Side-chain preferences of a minibinder against a DUF4890 domain-containing protein

The target is a DUF4890 domain-containing protein from Weeksellaceae: MKKFIIAALLSVGTYAVAQQTPSMPERKAMMEQKKAEMERARAVKQQQHLAEMQKSLNLTEQQMNKIRVMQQRQMEERKAQLEKNREMQKDRLQAMKLKQQQKEAEMKSILTPEQFAKWQENRQKMMAQRQAKMRSSAEGMKMKRHGMHKKMDLQKKP

The starting minibinder has the sequence: MTYYEFLFKEEALELIAEYKSQKDPDTADDDFNESLESALDIAKELGVSEELVYDVFYKEVILN

Computed backbone of the complex, before any changes:
Amino acid sequence: MKKFIIAALLSVGTYAVAQQTPSMPERKAMMEQKKAEMERARAVKQQQHLAEMQKSLNLTEQQMNKIRVMQQRQMEERKAQLEKNREMQKDRLQAMKLKQQQKEAEMKSILTPEQFAKWQENRQKMMAQRQAKMRSSAEGMKMKRHGMHKKMDLQKKP
Amino acid sequence: MTYYEFLFKEEALELIAEYKSQKDPDTADDDFNESLESALDIAKELGVSEELVYDVFYKEVILN
């Protein structure tokens, strides 16, 4: 894993470690740069794709104009769908937060403080195990989030 | 790790997996931007730090 060529290996390891792992501000800058690159590339790619289509199909200018109108409508429909998806996501997350808060309050009222602390510890272990399994078994698009109720079967303890 | 940090990571990994699927070449560039913006929105809604967003994306997009 060659992350960095550390010419200054004179500083024992610590200098090399700092060079290998970008700081949080640097990681943020990398993501913002990638986002900006994708935004710039999109318009160029769309124009190139349309030009390739015109050449391949020998499109008239009238056909080209109709395709541009269709593409604009499709872009607007996609944007509207993405906005709707974000609103649904927000609503779902708000509902999950409330359910989680209610569940925690109920468990705190049922359990002794020692039992509650152990329950929280067990939940943390289960979440860590799930994170590990998700990465090892990831099939790209098919990762499924399982409901917390499956992880919370412990609430049925005798 | 808090429950909300766990939930965020699950949501973010799914967004990144969807981005990497390259479902439609005409929209692939938009899929990355949408994934990052959606993850930032999720983090805001769940009250988790933006640092976690960029940490996850760096690890999954740059390192992978």
């Amino acid at each position: 894993m060659k992350k960095f060529i550390i010419a200054a290996l004179l500083s024992v390891g610590t200098y090399a470690v700092a060079q290998q792992t970008p700081s949080m501000p640097e990681r943020k800058a990398m993501m913002e740069q990638k986002k900006a690159e994708m935004e710039r590339a999109r318009a160029v790619k769309q124009q190139q794709h349309l030009a390739e289509m015109q050449k391949s199909l020998n499109l008239t200018e009238q056909q080209m104009n109709k395709i541009r109108v269709m593409q604009q409508r499709q872009m607007e429909e996609r944007k509207a769908q993405l906005e709707k998806n974000r609103e649904m996501q927000k609503d779902r997350l708000q509902a999950m937060k409330l359910k989680q808060q209610q569940k925690e309050a109920e468990m705190k009222s049922i359990l002794t403080p020692e039992q509650f602390a152990k329950w929280q510890e067990n939940r943390q272990k289960m979440m860590a195990q799930r994170q590990a399994k998700m990465r090892s078994s990831a099939e790209g698009m098919k990762m499924k989030r399982h409901g917390m109720h499956k992880k919370m079967d412990l609430q049925k303890k005798p | 790790m808090t429950y909300y940090e766990f939930l965020f990571k699950e949501e973010a990994l799914e967004l990144i997996a969807e981005y990497k699927s390259q479902k439609d070449p005409d929209t692939a560039d938009d899929d990355f931007n949408e994934s990052l913006e959606s993850a930032l929105d999720i983090a805001k809604e769940l009250g988790v730090s933006e640092e976690l967003v960029y940490d996850v994306f760096y690890k999954e997009v740059i390192l992978n």

All structures and binding outcomes described here rest on computed predictions rather than measurements.

For the first candidate, carrying E10F in helix 1 of the binder, the predicted association with the target is on par with that of the starting design. E10 touches target M134, and the phenylalanine additionally reaches K144, R145 and M148. The wider contact brings no net benefit, so the starting design remains the current lead.

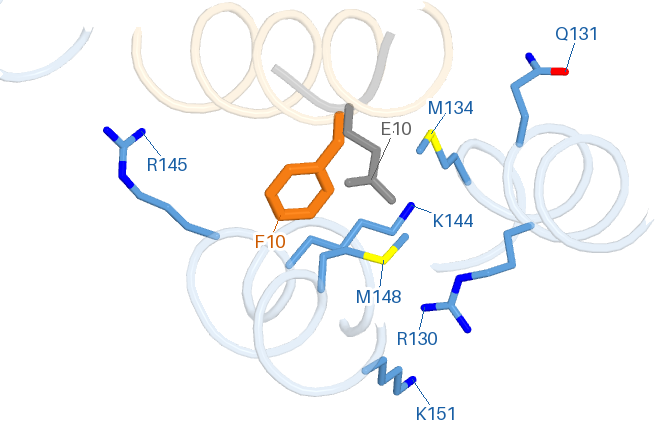
E10F beside target M134, K144, R145 and M148, with the old side chain in gray, the new one in orange and target residues in blue. Dashes in these pictures mark polar contacts in a single prediction; a bond that most other predictions lack is treated as absent in the text.

With D29Y and Y-for-E mutation E34Y together in helix 2, predicted affinity improves over the current lead. Position 29 gives up a salt bridge to target K45 but adds K35 and E39 to its contacts with M38 and R42. Position 34 trades its salt bridge to target R86 for packing against N85 and R86, while keeping L82. Aromatic rings plausibly suit the methionine, leucine and long basic side chains here, although neither mutation can be credited alone. Both are carried forward.

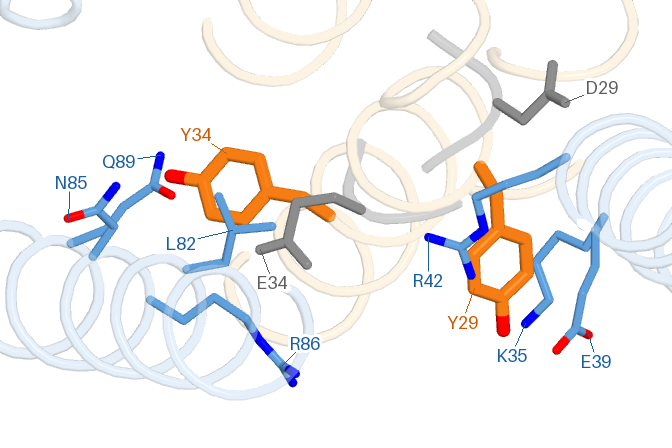
D29Y and E34Y with target K35, E39, R42, L82, N85 and R86.

Introducing E45I into helix 2 increases the binder's predicted affinity. The glutamate hydrogen-bonds to target Q94, whereas the isoleucine lies against K90, L93 and Q94 and preserves the backbone hydrogen bond to K97. A branched hydrocarbon probably fits this leucine and the aliphatic stems around it better than a carboxylate does. Binder Y4 also moves from target K97 to a hydrogen bond with E104. This candidate becomes the current lead.

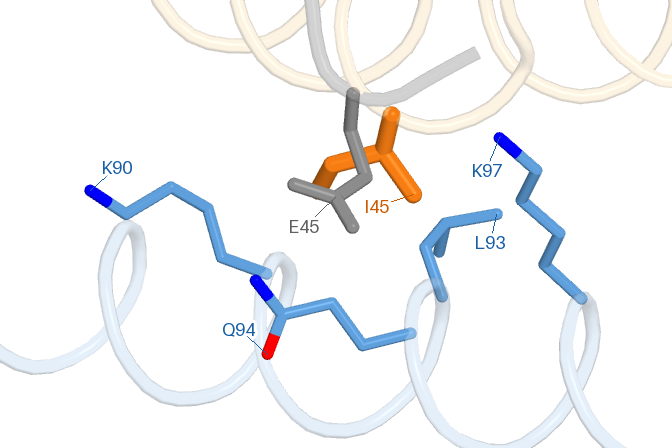
E45I among target K90, L93, Q94 and K97.

The candidate with F32Q and Y34R, both in helix 2, is predicted to be far less able to bind the target. F32 spans target K34, K35 and M38, of which glutamine retains only M38. Arginine at binder position 34 keeps target L82 and pairs with E83, but leaves N85 and R86. The new salt bridge seems poor compensation for the lost aromatic surfaces, though the cost cannot be divided between the mutations. Neither is kept.

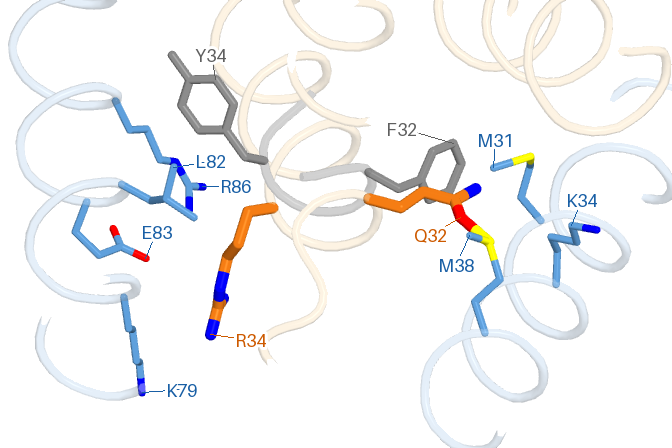
F32Q and Y34R with target K34, M38, L82, E83 and R86.

Within helix 2, the combination of Y34Q and D41R sharply decreases modelled affinity. Glutamine holds only target L82 from the patch that the tyrosine covers. At position 41, a salt bridge to target R86 gives way to a positive charge close to that same arginine. Reduced packing and repulsion may both contribute, and the current lead stands.

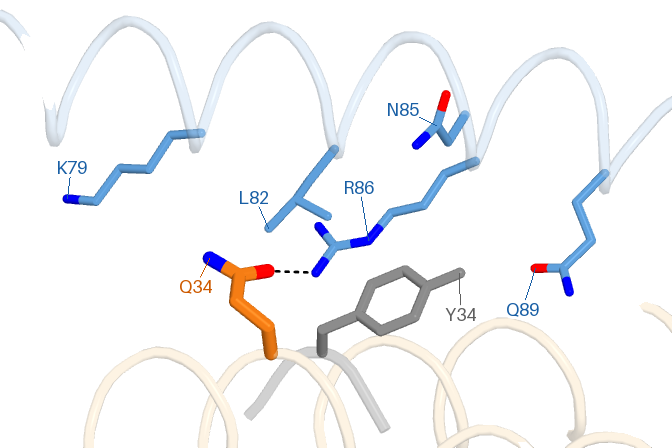
Y34Q near target L82, N85 and R86.

In predicted binding, the F6L candidate is essentially unchanged. At this helix 1 position, leucine still meets target Q124, M127 and A128 and keeps the backbone hydrogen bond to Q131, losing only the packing against that glutamine. The ring appears dispensable, but with nothing gained, F6 stays.

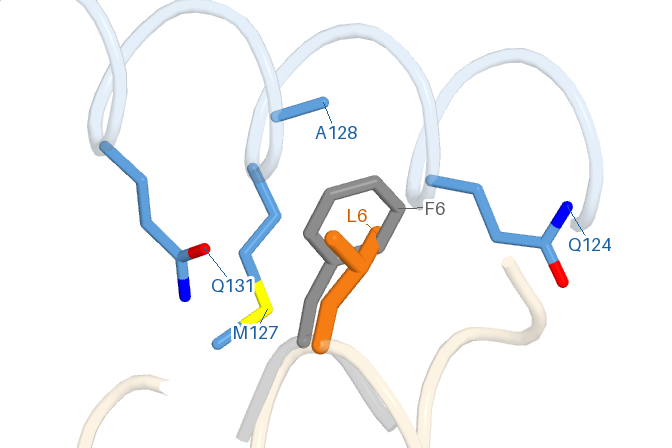
F6L against target Q124, M127, A128 and Q131.

For the binder carrying E11I in helix 1 and E37D in helix 2, the computed association is disfavored relative to the current lead. E11 forms a salt bridge with target R92 and rests against L93, whereas isoleucine loses the bridge and only grazes the leucine. The shorter acid at position 37 still pairs with target R86. The contacts make position 11 the likelier cause without isolating it, and both mutations are dropped.

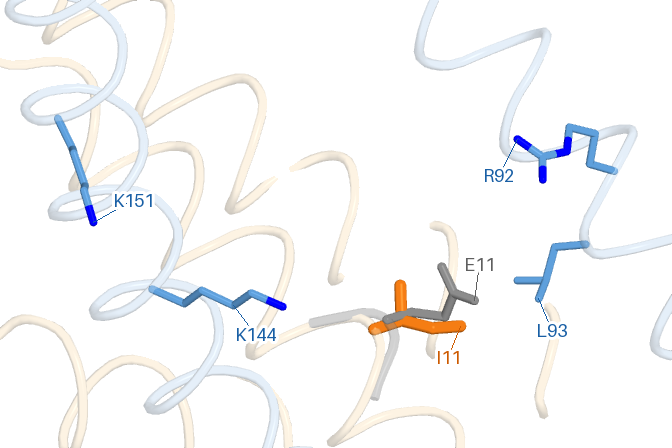
E11I near target R92 and L93.

With F6S, predicted affinity is retained from the current lead. Of the target residues that phenylalanine covers, serine lies against only M127, although the backbone hydrogen bond to Q131 persists. Tolerance of so small and polar a residue suggests that bulk matters little here. The mutation is not adopted.

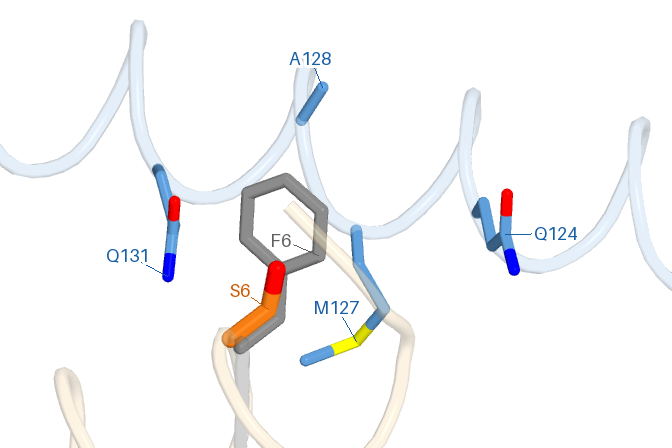
F6S with target Q124, M127, A128 and Q131.

Introducing Y58W into helix 3 leaves the expected affinity about the same. Both rings contact target P22 and R27, and tryptophan exchanges M30 for T21. This looks like an even trade of surface, and the current lead keeps its tyrosine.

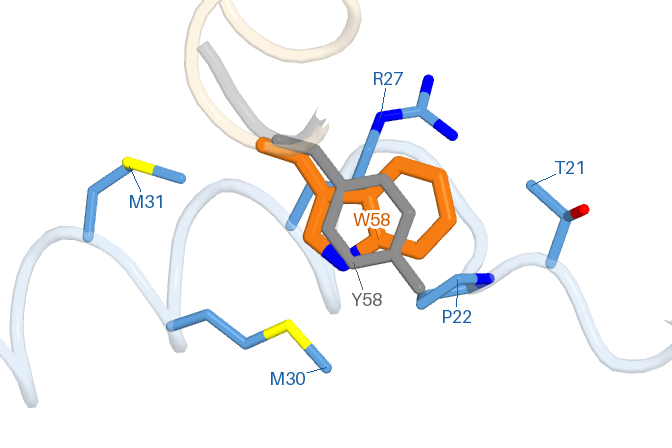
Y58W beside target T21, P22, R27 and M30.

The Y29L mutation in helix 2 is predicted to leave the binder just as able to bind. In the current lead, the tyrosine lies along target K35 and E39; leucine keeps both and also reaches R42. An aliphatic side chain apparently serves as well as a ring on this surface. Y29 is retained.

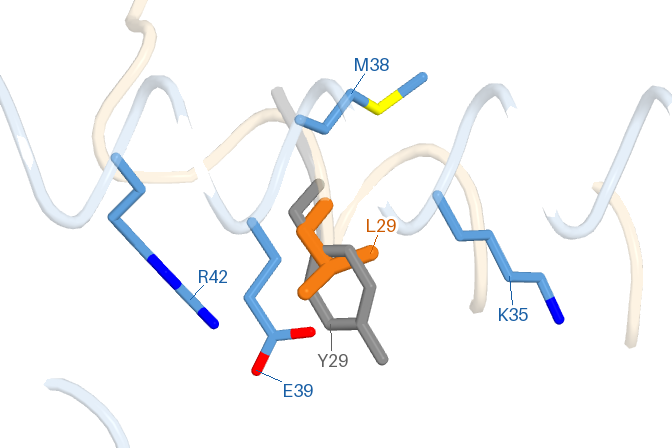
Y29L with target K35, M38, E39 and R42.

Together, I45Q in helix 2 and E51Y in helix 3 greatly decrease the binder's computed affinity. Glutamine stays against target K90 and hydrogen-bonds to its backbone, but loses the isoleucine's contact with L93 and Q94. Position 51 touches target M24 both before and after. Lost nonpolar packing at position 45 is a plausible explanation, in keeping with E45I, although a cost from E51Y cannot be excluded. Neither mutation is carried forward.

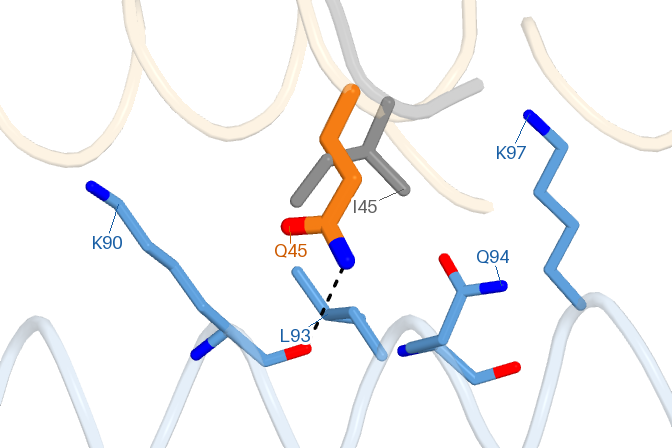
I45Q among target K90, L93, Q94 and K97.

For the candidate with E11Y in helix 1 and Y29W in helix 2, predicted binding is impaired. The new tyrosine contacts target L93, M148 and M152 but cannot form the salt bridge to R92. The tryptophan spreads over target K35, M38, E39 and R42 and hydrogen-bonds to the K35 backbone. As with E11I, the decline accompanies loss of the R92 pairing, which suggests that this charge matters, though a second mutation again confounds the comparison. The current lead is unchanged.

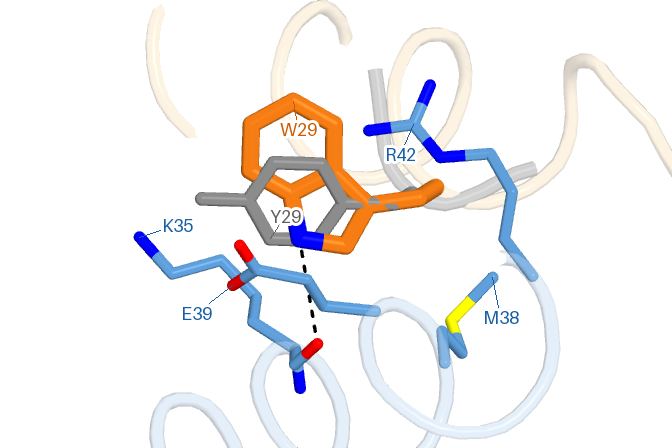
Y29W against target K35, M38, E39 and R42.

For the binder carrying D31Y in helix 2, the modelled association is favored over the current lead. The aspartate's salt bridge to target R78 is replaced by ring packing against L82, which binder Y34 also touches. Nearby, binder D26 gains a salt bridge to target R42 and a hydrogen bond to Q46. The benefit may come from covering the leucine more fully, from these neighboring adjustments, or from both. D31Y joins the current lead.

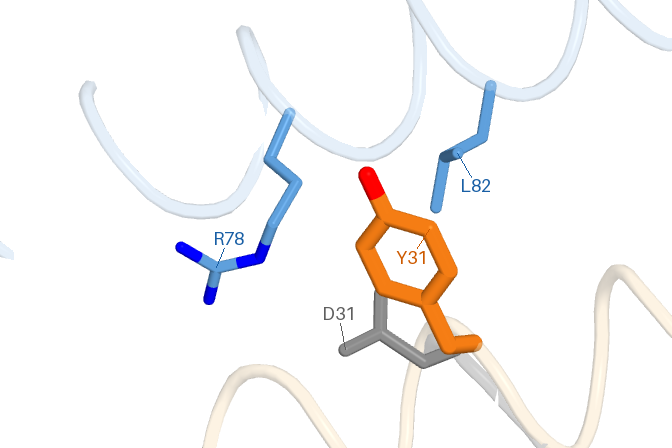
D31Y with target R78 and L82.

With E51W in helix 3, computed affinity stays at the level of the current lead. Tryptophan keeps target M24 and adds P25, giving up a salt bridge to R27. Binder D55 takes over that pairing and binder E50 pairs with target K28, which may offset the loss. Tolerance of a large ring here also points toward I45Q as the costlier member of the earlier pair. E51 remains.

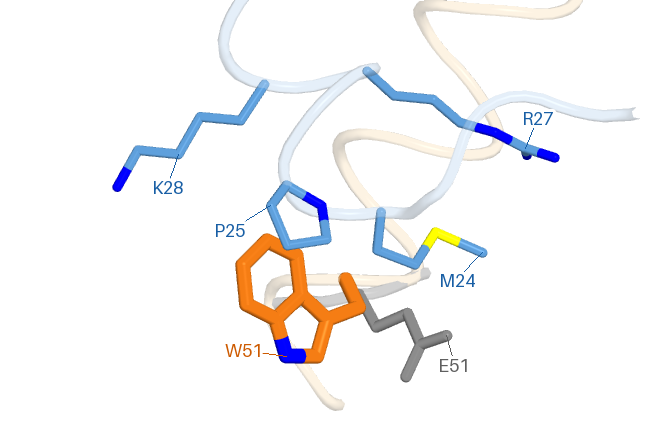
E51W near target M24, P25, R27 and K28.

Introducing L13G into helix 1 makes no appreciable difference to predicted affinity. The leucine has no consistent target contact in the current lead, and glycine merely brushes target M141. Binder Y4 loses its hydrogen bond to target E104, as it does in the sharply weakened candidates, so that loss alone is unlikely to explain them. The mutation is not kept.

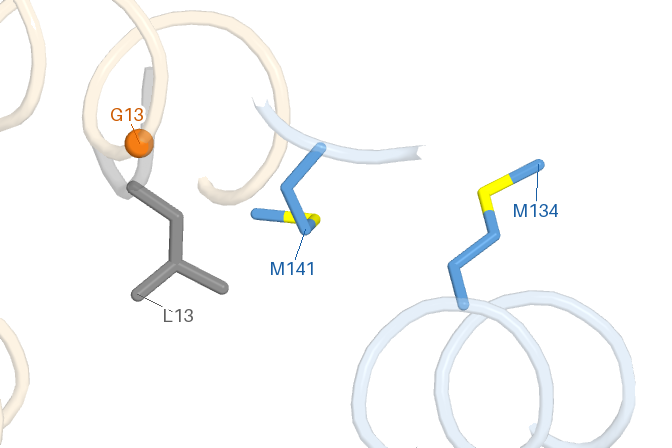
L13G near target M134 and M141.

The E10G candidate is expected to be just as able to bind as the current lead. Removing this helix 1 side chain eliminates a salt bridge to target R130 and contact with M134, leaving a glancing approach to Q131. The contacts do not explain why this costs nothing, but the result agrees with the indifference to E10F. E10 stays in place.

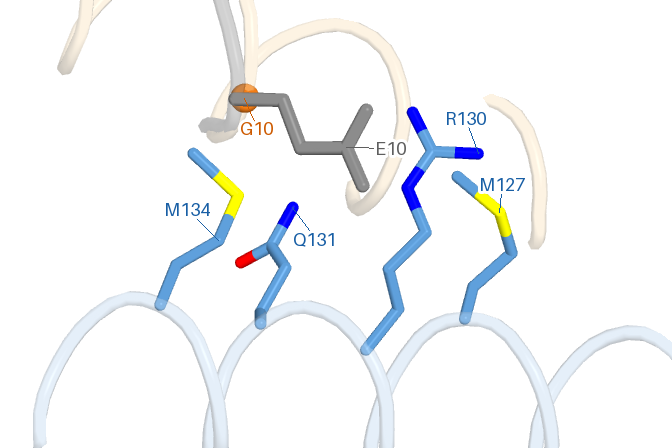
E10G with target R130, Q131 and M134.

Near the start of helix 2, the D26Y mutation does not noticeably alter modelled affinity. The aspartate forms salt bridges with target R42 and R78 and a hydrogen bond with Q46. Tyrosine instead lies across target R42, K45 and Q46, bonding to the Q46 backbone and, through its own backbone, to R78. Added packing seems to balance the lost charge pairs, and D26 is retained.

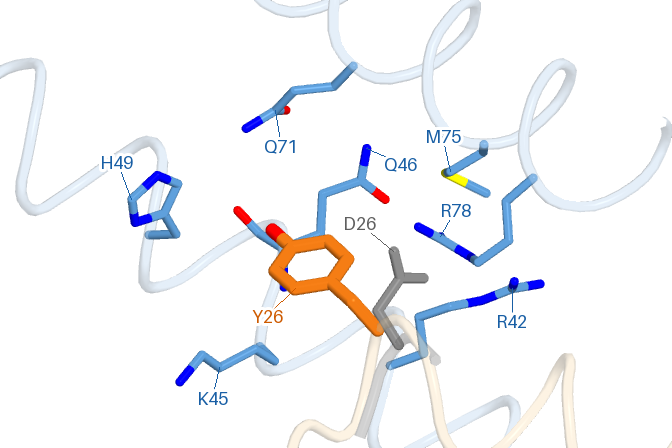
D26Y among target R42, K45, Q46 and R78.

In terms of predicted binding, the F6I candidate is about unchanged. Isoleucine keeps target M127, exchanges packing against A128 and Q131 for Q124, and makes a backbone hydrogen bond to Q131. Like leucine and serine, it suggests that this helix 1 position is permissive, and it is not adopted.

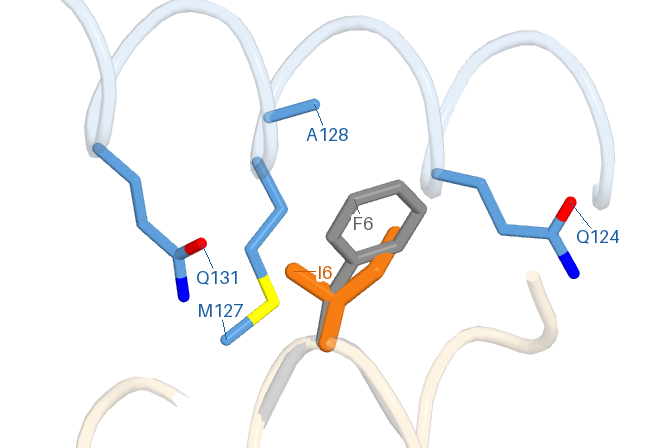
F6I beside target Q124, M127, A128 and Q131.

The best design overall carries D29Y, D31Y, E34Y and E45I. It is predicted to bind far better than the starting design, with a confidently modelled interface, and its sequence is: MTYYEFLFKEEALELIAEYKSQKDPDTAYDYFNYSLESALDIAKILGVSEELVYDVFYKEVILN

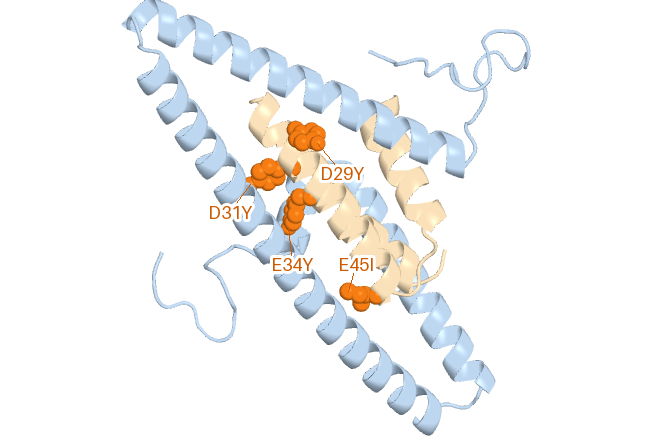
The final complex, with the target in pale blue, the binder in pale orange and the side chains of D29Y, D31Y, E34Y and E45I as orange spheres.

Taken together, the predictions favor a binder whose helix 2 presents nonpolar and aromatic surface to the target's leucines, methionines and long basic side chains. The clearest evidence, from single mutations, supports isoleucine at binder position 45 against target L93 and tyrosine at position 31 against target L82. Paired mutations suggest keeping aromatic residues at binder position 34, beside target L82, N85 and R86, and at position 32, over target K34, K35 and M38. Tyrosine and leucine serve equally at binder position 29. Acids appear worth preserving at binder position 11, opposite target R92, and position 41, opposite target R86, though this too rests on paired mutations.

The predictions argue against glutamine or charged residues in place of the packing side chains at binder positions 34 and 45, and more tentatively against glutamine at 32 or a positive charge at 41. Binder positions 6, 10, 13, 26, 51 and 58 tolerate the single mutations tried without benefiting from them. Extra bulk there offers no predicted advantage, and the favored design concentrates its packing along helix 2 while keeping acids opposite target R86 and R92.